How can a binder grip a site where flexible-looking loops, a short stretch of helix and the faces of strands all meet? Oily side chains there invite burial, but the peptide groups and charges beside them give up water only at a cost. This is the problem that a DUF4440 domain-containing protein from Actinomycetes poses to a nanobody. All the structures here are computed, and each change in binding reflects a model's assessment of the interface rather than a measurement.

The target sequence: MPGTDHGIVRDVLDEWKAGIDAHDPARVAAVFTDDAVFQGLHPYTVGRDGVFAYYDGQPQGLTVTYRVEEVRRPADGVLLGYGRADFTRADGTMIPLMLGVVVIHTGDGWRIQQYQVSAVPS

The starting nanobody: EVQLQASGGGLVQAGGSLRLSCAASGSDFSILHMAWYRQSPGKERELVAKSTALGTEYADSVKGRFTISNDAAKNTVDLQMNSLKPEDTAVYYCNAVVPDRSGRRIRFLNVWGQGTQVTVSS

The two are predicted to dock like this:
Amino acid sequence: MPGTDHGIVRDVLDEWKAGIDAHDPARVAAVFTDDAVFQGLHPYTVGRDGVFAYYDGQPQGLTVTYRVEEVRRPADGVLLGYGRADFTRADGTMIPLMLGVVVIHTGDGWRIQQYQVSAVPS
Amino acid sequence: EVQLQASGGGLVQAGGSLRLSCAASGSDFSILHMAWYRQSPGKERELVAKSTALGTEYADSVKGRFTISNDAAKNTVDLQMNSLKPEDTAVYYCNAVVPDRSGRRIRFLNVWGQGTQVTVSS
């Protein structure tokens, strides 16, 4: 079932990407649980409001690509995803990051409960 | 509590330059982003420039003339204003978005500095 687990993580990250590419921070925040621990390139927050504020504050024209490298299923309804997230600014410059997520099955579908990035050393 | 101190305003002839500076101080803070806004008499406060970890954003009316820069070590954000026009006359406010860690939900708060007057004579 590795393809199914990878598919779930990709479906969640596709919705996250779609919100970012459209500069729709409400859409991005909806991918997360209401208690999600979120750490972008700034101090961590807890809850959807922090996710909203982070992406609402980003410049127009920001886009992201990602690649899922590893998926683990430590328990039923819990997936770990790990890979790359490359953010591209409107001027074409890129910010490469490593991304780790915990995705959980809720009554309303799969949602991110923990999100953390780190810089890729040069 | 985070406090913002803005400085550098004044009177300048059209075509001239000014540099605004905003310093953040206070205990145990991290800043999501910092920005400069301005307000002319009878008009709404408008974004001039914003600096985030993922890039910068400028109002269309100032692109190519104004440059925002920050010094994370000193928690300052500067606005270099070149080729000033009478239309740039306004009170300029610096803004920082910071986490409020006083509750279990970690939210963001807007902090505003005192305004500094910029007057551009023709």
């Amino acid at each position: 079932m590795p393809g199914t687990d990878h598919g779930i993580v990709r479906d969640v990250l596709d919705e996250w990407k779609a919100g970012i590419d459209a500069h729709d921070p409400a859409r991005v925040a909806a991918v997360f649980t209401d208690d999600a621990v979120f750490q972008g390139l700034h101090p961590y927050t807890v809850g959807r409001d922090g996710v909203f504020a982070y992406y609402d504050g980003q410049p127009q024209g920001l886009t992201v690509t990602y690649r899922v490298e590893e998926v683990r299923r430590p328990a039923d309804g819990v997936l770990l995803g790990y890979g790359r997230a490359d953010f591209t600014r409107a001027d074409g410059t890129m910010i490469p990051l490593m991304l780790g997520v915990v995705v959980i099955h809720t009554g309303d579908g799969w949602r991110i409960q923990q999100y953390q990035v780190s810089a890729v050393p040069s | 509590e985070v406090q913002l101190q803005a400085s550098g305003g004044g009177l300048v002839q059209a075509g001239g330059s000014l540099r605004l500076s905003c310093a953040a101080s206070g205990s145990d803070f991290s800043i999501l982003h910092m920005a400069w806004y301005r307000q002319s008499p009878g008009k709404e406060r408008e974004l001039v420039a914003k600096s985030t970890a993922l890039g910068t954003e400028y109002a269309d009316s100032v692109k190519g003339r104004f440059t925002i820069s920050n010094d994370a070590a000193k928690n300052t954000v500067d606005l270099q204003m070149n080729s000033l026009k009478p239309e740039d006359t306004a009170v300029y406010y610096c803004n920082a978005v910071v986490p409020d860690r006083s509750g279990r939900r970690i939210r963001f708060l807007n902090v505003w500095g005192q305004g500094t007057q910029v007057t551009v004579s023709s």

Residues are numbered sequentially along each chain, without an antibody numbering scheme. At the outset, the binder's CDR1 lies against target H42 and P43, CDR2 reaches toward L41, F87 and I95, and CDR3 runs along Y44 to V46. Each trial alters the baseline, the best design up to that point.

The first trial, G55→R/R105→K, is classified as affinity-reducing in the prediction. In the baseline, binder G55 only grazes target P59 and R89, while R105 in CDR3 forms a salt bridge with target D34 and hydrogen-bonds to its backbone. Lysine keeps the charge but may lack arginine's reach, and the new arginine could repel target R89. The variant cannot be placed reliably, so both explanations are conjecture.

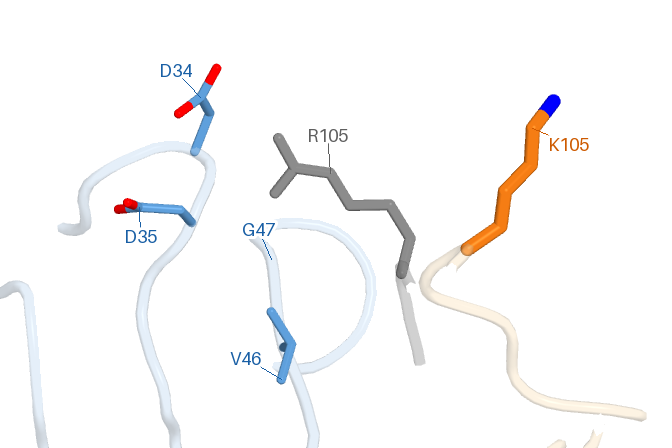
Binder R105→K laid onto the baseline pose near target D34, D35, V46 and G47, with the old side chain gray, the new one orange and the target's residues blue. Throughout, dashed lines are the polar contacts of just the one model drawn; a bond that most other predictions lack is treated as absent in the text.

The S30→V/R101→L variant may well bind the target less tightly than the baseline, by the model's estimate. Binder S30 rests on target P43, and R101 lies against target Y44 while donating a hydrogen bond to its backbone. A leucine side chain cannot supply that bond, which may contribute, although no dependable pose emerges. The starting design stays.

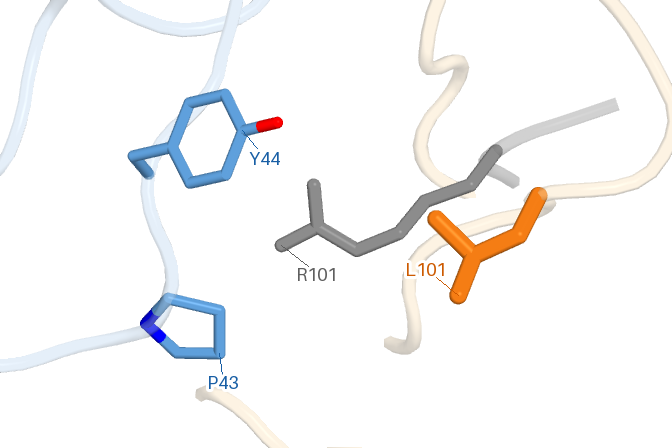
Binder R101→L laid onto the baseline pose beside target P43 and Y44.

In this binder, L54→M/E57→D is predicted to boost binding, and it becomes the baseline. Binder L54, in CDR2, sits in a largely hydrophobic pocket formed by target L41, Y54, Q58, L62, F87 and I95, with its backbone bonded to R89. Methionine keeps this arrangement, exchanging target Y54 for P59, and the shorter acid at binder 57 still rests on P59. Binder K50 gains a hydrogen bond to the backbone of target G57, while T52 loses one to Q58. These modest exchanges do not clearly explain the gain.

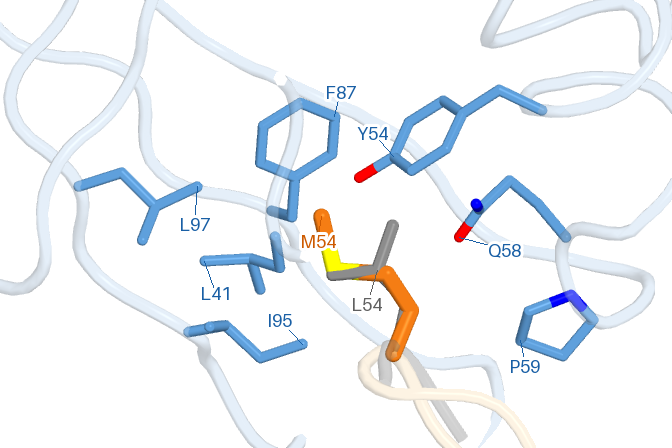
Binder L54→M among target L41, Y54, Q58, P59, F87, I95 and L97.

The M54→D/D57→S variant's modelled binding falls far below the baseline's, and its pose is uncertain. Aspartate would put a charge where binder M54 meets target L41, L62, F87 and I95, and stripping water from a carboxylate is expensive. That seems the likelier cause, though serine may also weaken binder 57's contact with target P59.

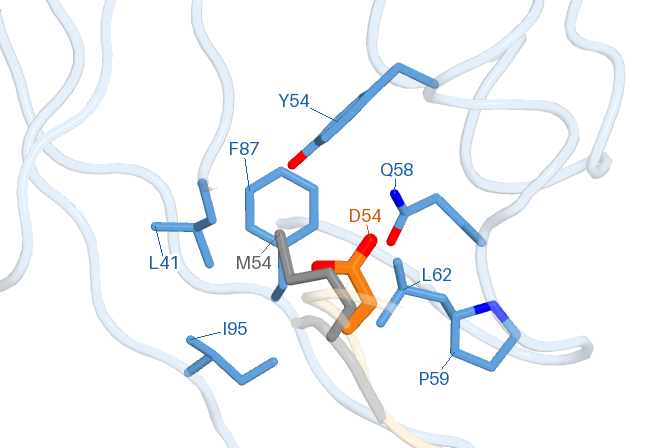
Binder M54→D laid onto the baseline pose among target L41, Y54, Q58, P59, L62, F87 and I95.

Under M54→F/I106→G/R107→E, predicted affinity drops sharply. With no trustworthy pose, each change is suspect. Phenylalanine may be too broad for the pocket. Glycine removes the side chain that binder I106 lays along target Y44, T45 and V46, and might loosen its backbone bond to V46. Glutamate replaces binder R107's salt bridge to target D49 with a pairing of like charges.

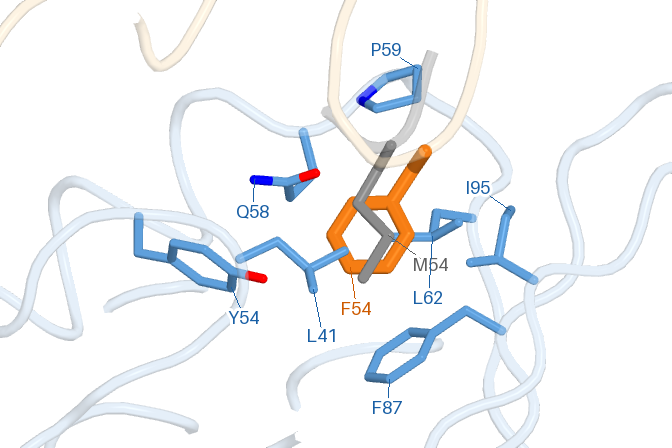
Binder M54→F among target L41, Y54, Q58, P59, L62, F87 and I95.

Our model suggests that T52→G/M54→L/F108→V enhances recognition of the target, so all three changes carry forward. Binder 52 makes only glancing contact before and after. Leucine returns to the pocket, now with backbone bonds to target Q58 as well as R89. Binder V108 touches D49 and A53 on the target's helix, where phenylalanine covered T45, G50 and A53.

Elsewhere, binder H33 gains a bond to the backbone of target A53, K50 moves its bond from target G57 to D56, and L32 shifts its packing from target H42 and Y54 to T45. Smaller side chains may let the loops settle differently, but no single change can take the credit.

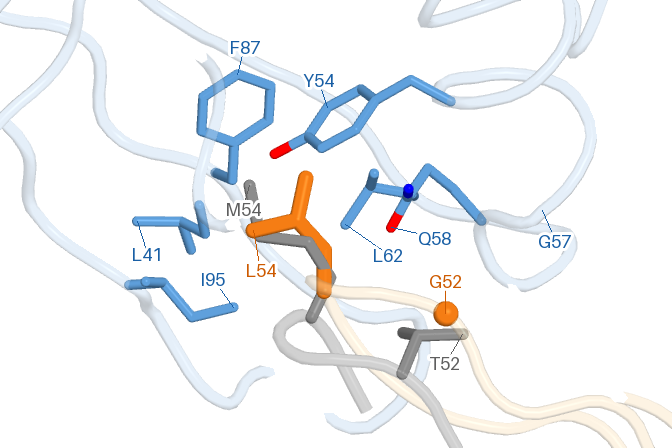
Binder M54→L and T52→G with target L41, Y54, G57, Q58, L62, F87 and I95.

H33→G/D57→Y is classified as strongly affinity-reducing by the model, which finds no convincing pose. Binder H33 lies on target G57 and bonds to the backbone of A53, while binder D57 rests on target P59 and Q60 and bonds to the latter's backbone. Glycine erases the first set of contacts, and a bulky tyrosine is unlikely to reproduce the second.

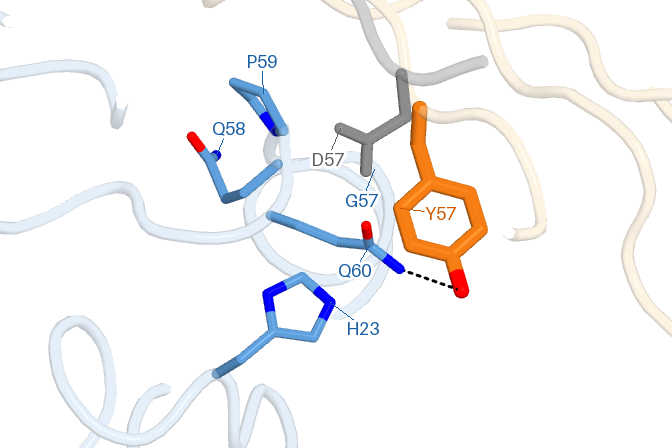
Binder D57→Y near target H23, G57, Q58, P59 and Q60.

The L54→I/D57→E variant is expected to bind far less tightly than the baseline, and it cannot be positioned with confidence. Isoleucine is as hydrophobic as leucine but branches next to the backbone, which could disturb both the pocket fit and the bonds to target Q58 and R89. Glutamate may overshoot target Q60, yet the starting design accommodates it, so suspicion falls more on isoleucine.

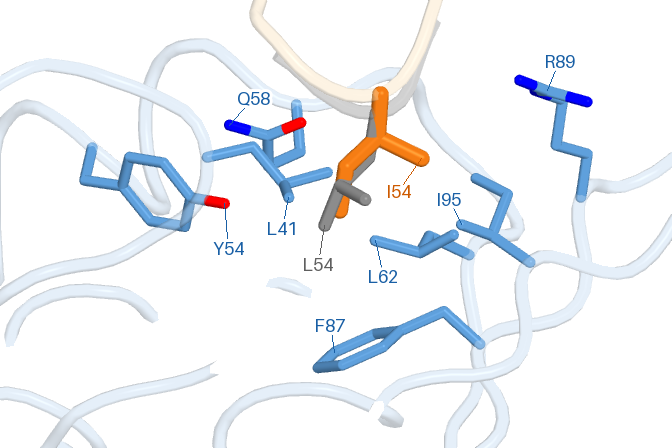
Binder L54→I among target L41, Y54, Q58, L62, F87, R89 and I95.

In this binder, S30→Y/K50→G/G52→E greatly reduces predicted binding. Binder K50 can no longer bond to the backbone of target D56 or lie against G57. Tyrosine adds bulk where S30 meets target P43, and glutamate adds charge where G52 skims target H42, G57 and Q58. The pose is too doubtful to separate these effects.

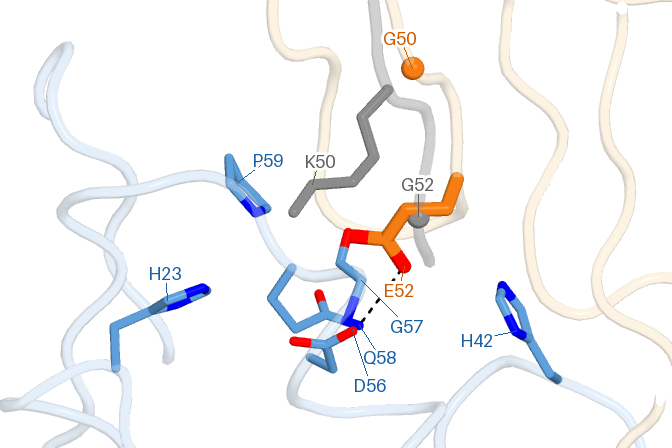
Binder G52→E and K50→G near target H23, H42, D56, G57, Q58 and P59.

The G52→R/L54→N variant's computed binding underperforms the baseline by a wide margin, again without a settled pose. Asparagine is close to leucine in size, but its amide would probably find few partners among target L41, L62, F87 and I95. Arginine at binder 52 may also crowd target G57 and Q58.

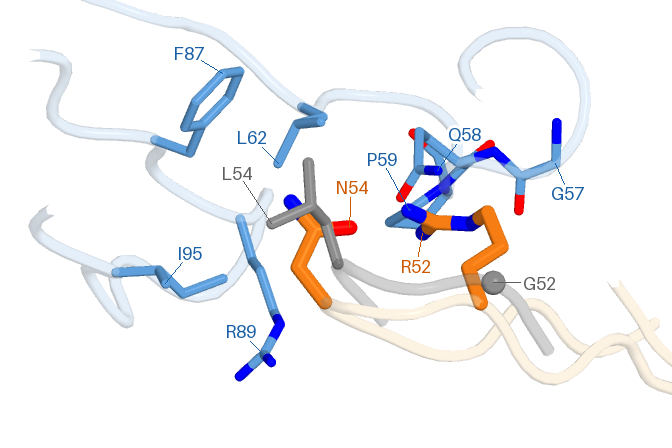
Binder L54→N and G52→R laid onto the baseline pose near target G57, Q58, P59, L62, F87, R89 and I95.

Under G52→T/D57→E/P99→V, predicted affinity holds steady, and the baseline is kept. Binder T52 hydrogen-bonds to target Q58, and V99 reaches target T45, where proline has no lasting contact. Binder L32 also picks up target H42, and H33 picks up target Y54. Against this, binder E57 loses the bond to target Q60, K50 its bond to D56, A53 its contact with Y54 and V108 its contact with D49. Gains and losses plausibly cancel.

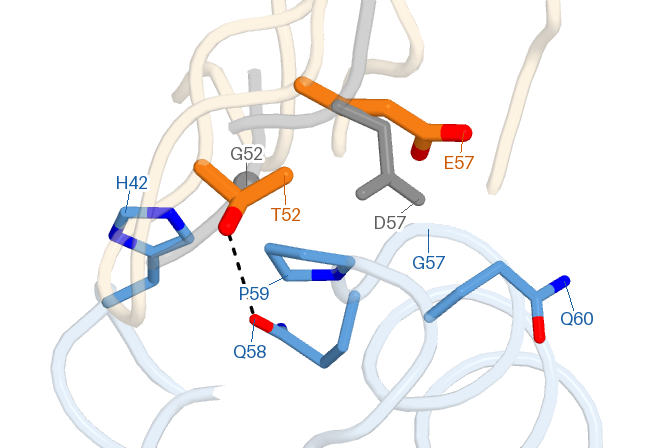
Binder D57→E and G52→T beside target H42, G57, Q58, P59 and Q60.

Our model suggests that L54→N/P99→L severely hinders recognition, leaving the pose unresolved. Binder P99 has no steady contact to lose, whereas L54 fills the pocket. Asparagine has now accompanied a large loss with different partner changes, which points to polarity in the pocket without clearing L99.

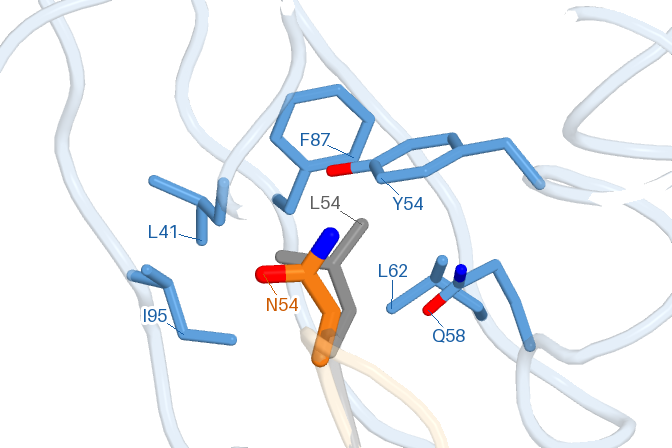
Binder L54→N laid onto the baseline pose among target L41, Y54, Q58, L62, F87 and I95.

P99→V/I106→Q is classified as strongly affinity-enhancing in the prediction, and it becomes the baseline. Binder V99 again meets target T45. Where binder I106 simply leans on target V46, glutamine lies against T45 and hydrogen-bonds to the V46 backbone, a good match for a loop offering both carbon surface and peptide groups. Binder A53 also regains a backbone bond to target H42. Valine appeared earlier without a net gain, which hints that glutamine matters, but neither change is tested alone.

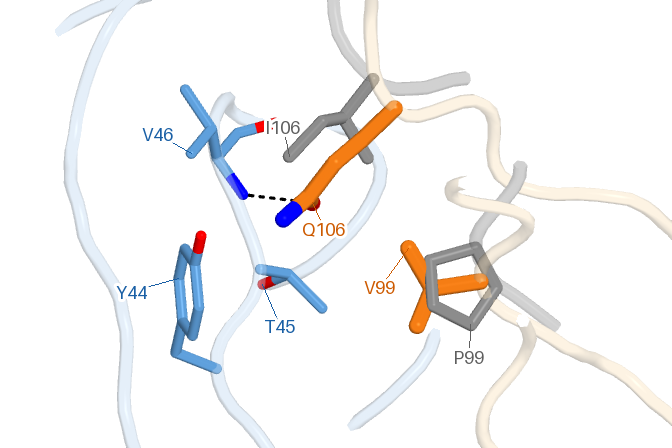
Binder I106→Q and P99→V along target Y44, T45 and V46.

The T56→F/V108→S variant may well bind less tightly than the baseline, according to the model, and is set aside. Binder 56 only brushes target P59 with either side chain, so the ring buries little. Serine at binder 108 gives up valine's packing against target D49. That loss may outweigh the backbone bond that binder L54 regains with target Q58.

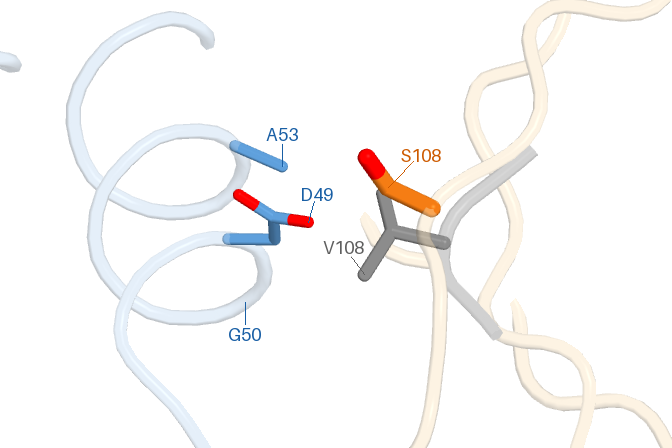
Binder V108→S beside target D49, G50 and A53.

In this binder, S30→T/A53→L leaves predicted binding about the same, and neither change is kept. Threonine rests on target P43 as serine does. Binder L53 adds target Y54 to its contacts with L41 and H42, but its backbone bond to H42 disappears. Binder L32 loses its own bond to H42 and its contact with T45, and L54 parts from target F87. The extra bulk seems to displace as much as it adds.

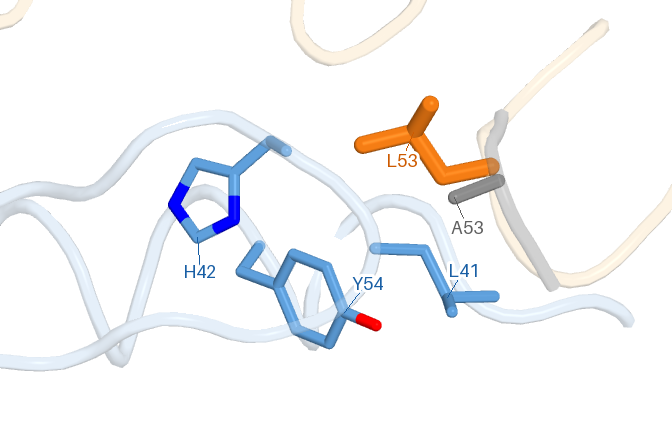
Binder A53→L against target L41, H42 and Y54.

The best design overall therefore carries T52→G/E57→D/P99→V/I106→Q/F108→V, with leucine restored at 54. It has a confidently modelled interface and is predicted to bind far better than the start.

Its sequence: EVQLQASGGGLVQAGGSLRLSCAASGSDFSILHMAWYRQSPGKERELVAKSGALGTDYADSVKGRFTISNDAAKNTVDLQMNSLKPEDTAVYYCNAVVVDRSGRRQRVLNVWGQGTQVTVSS

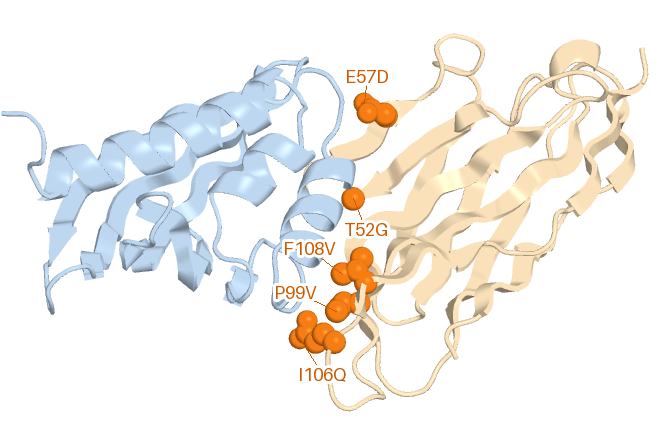
The final complex, with the target pale blue, the binder pale orange and the side chains that differ from the start as orange spheres.

The predictions favor a binder that anchors leucine, or alternatively methionine, at position 54 in the pocket around target L62, F87 and I95, with a backbone bond to R89. Around that anchor they favor hydrogen bonds to the target's backbone: binder R101 to Y44, Q106 to V46, H33 to A53, K50 to D56 and D57 to Q60. The backbones of binder L32 and A53 hold target H42, and compact valines at binder 99 and 108 cover target T45 and D49. Glycine or threonine suits binder 52, and serine or threonine suits 30.

They disfavor polar, charged, aromatic or β-branched residues at binder 54, long charged ones at 52, an acid facing target D49, and removing the side chains that bond to the target's backbone. Since every trial combines changes, these preferences remain inferences, firmest for the pocket, where the pattern recurs most often.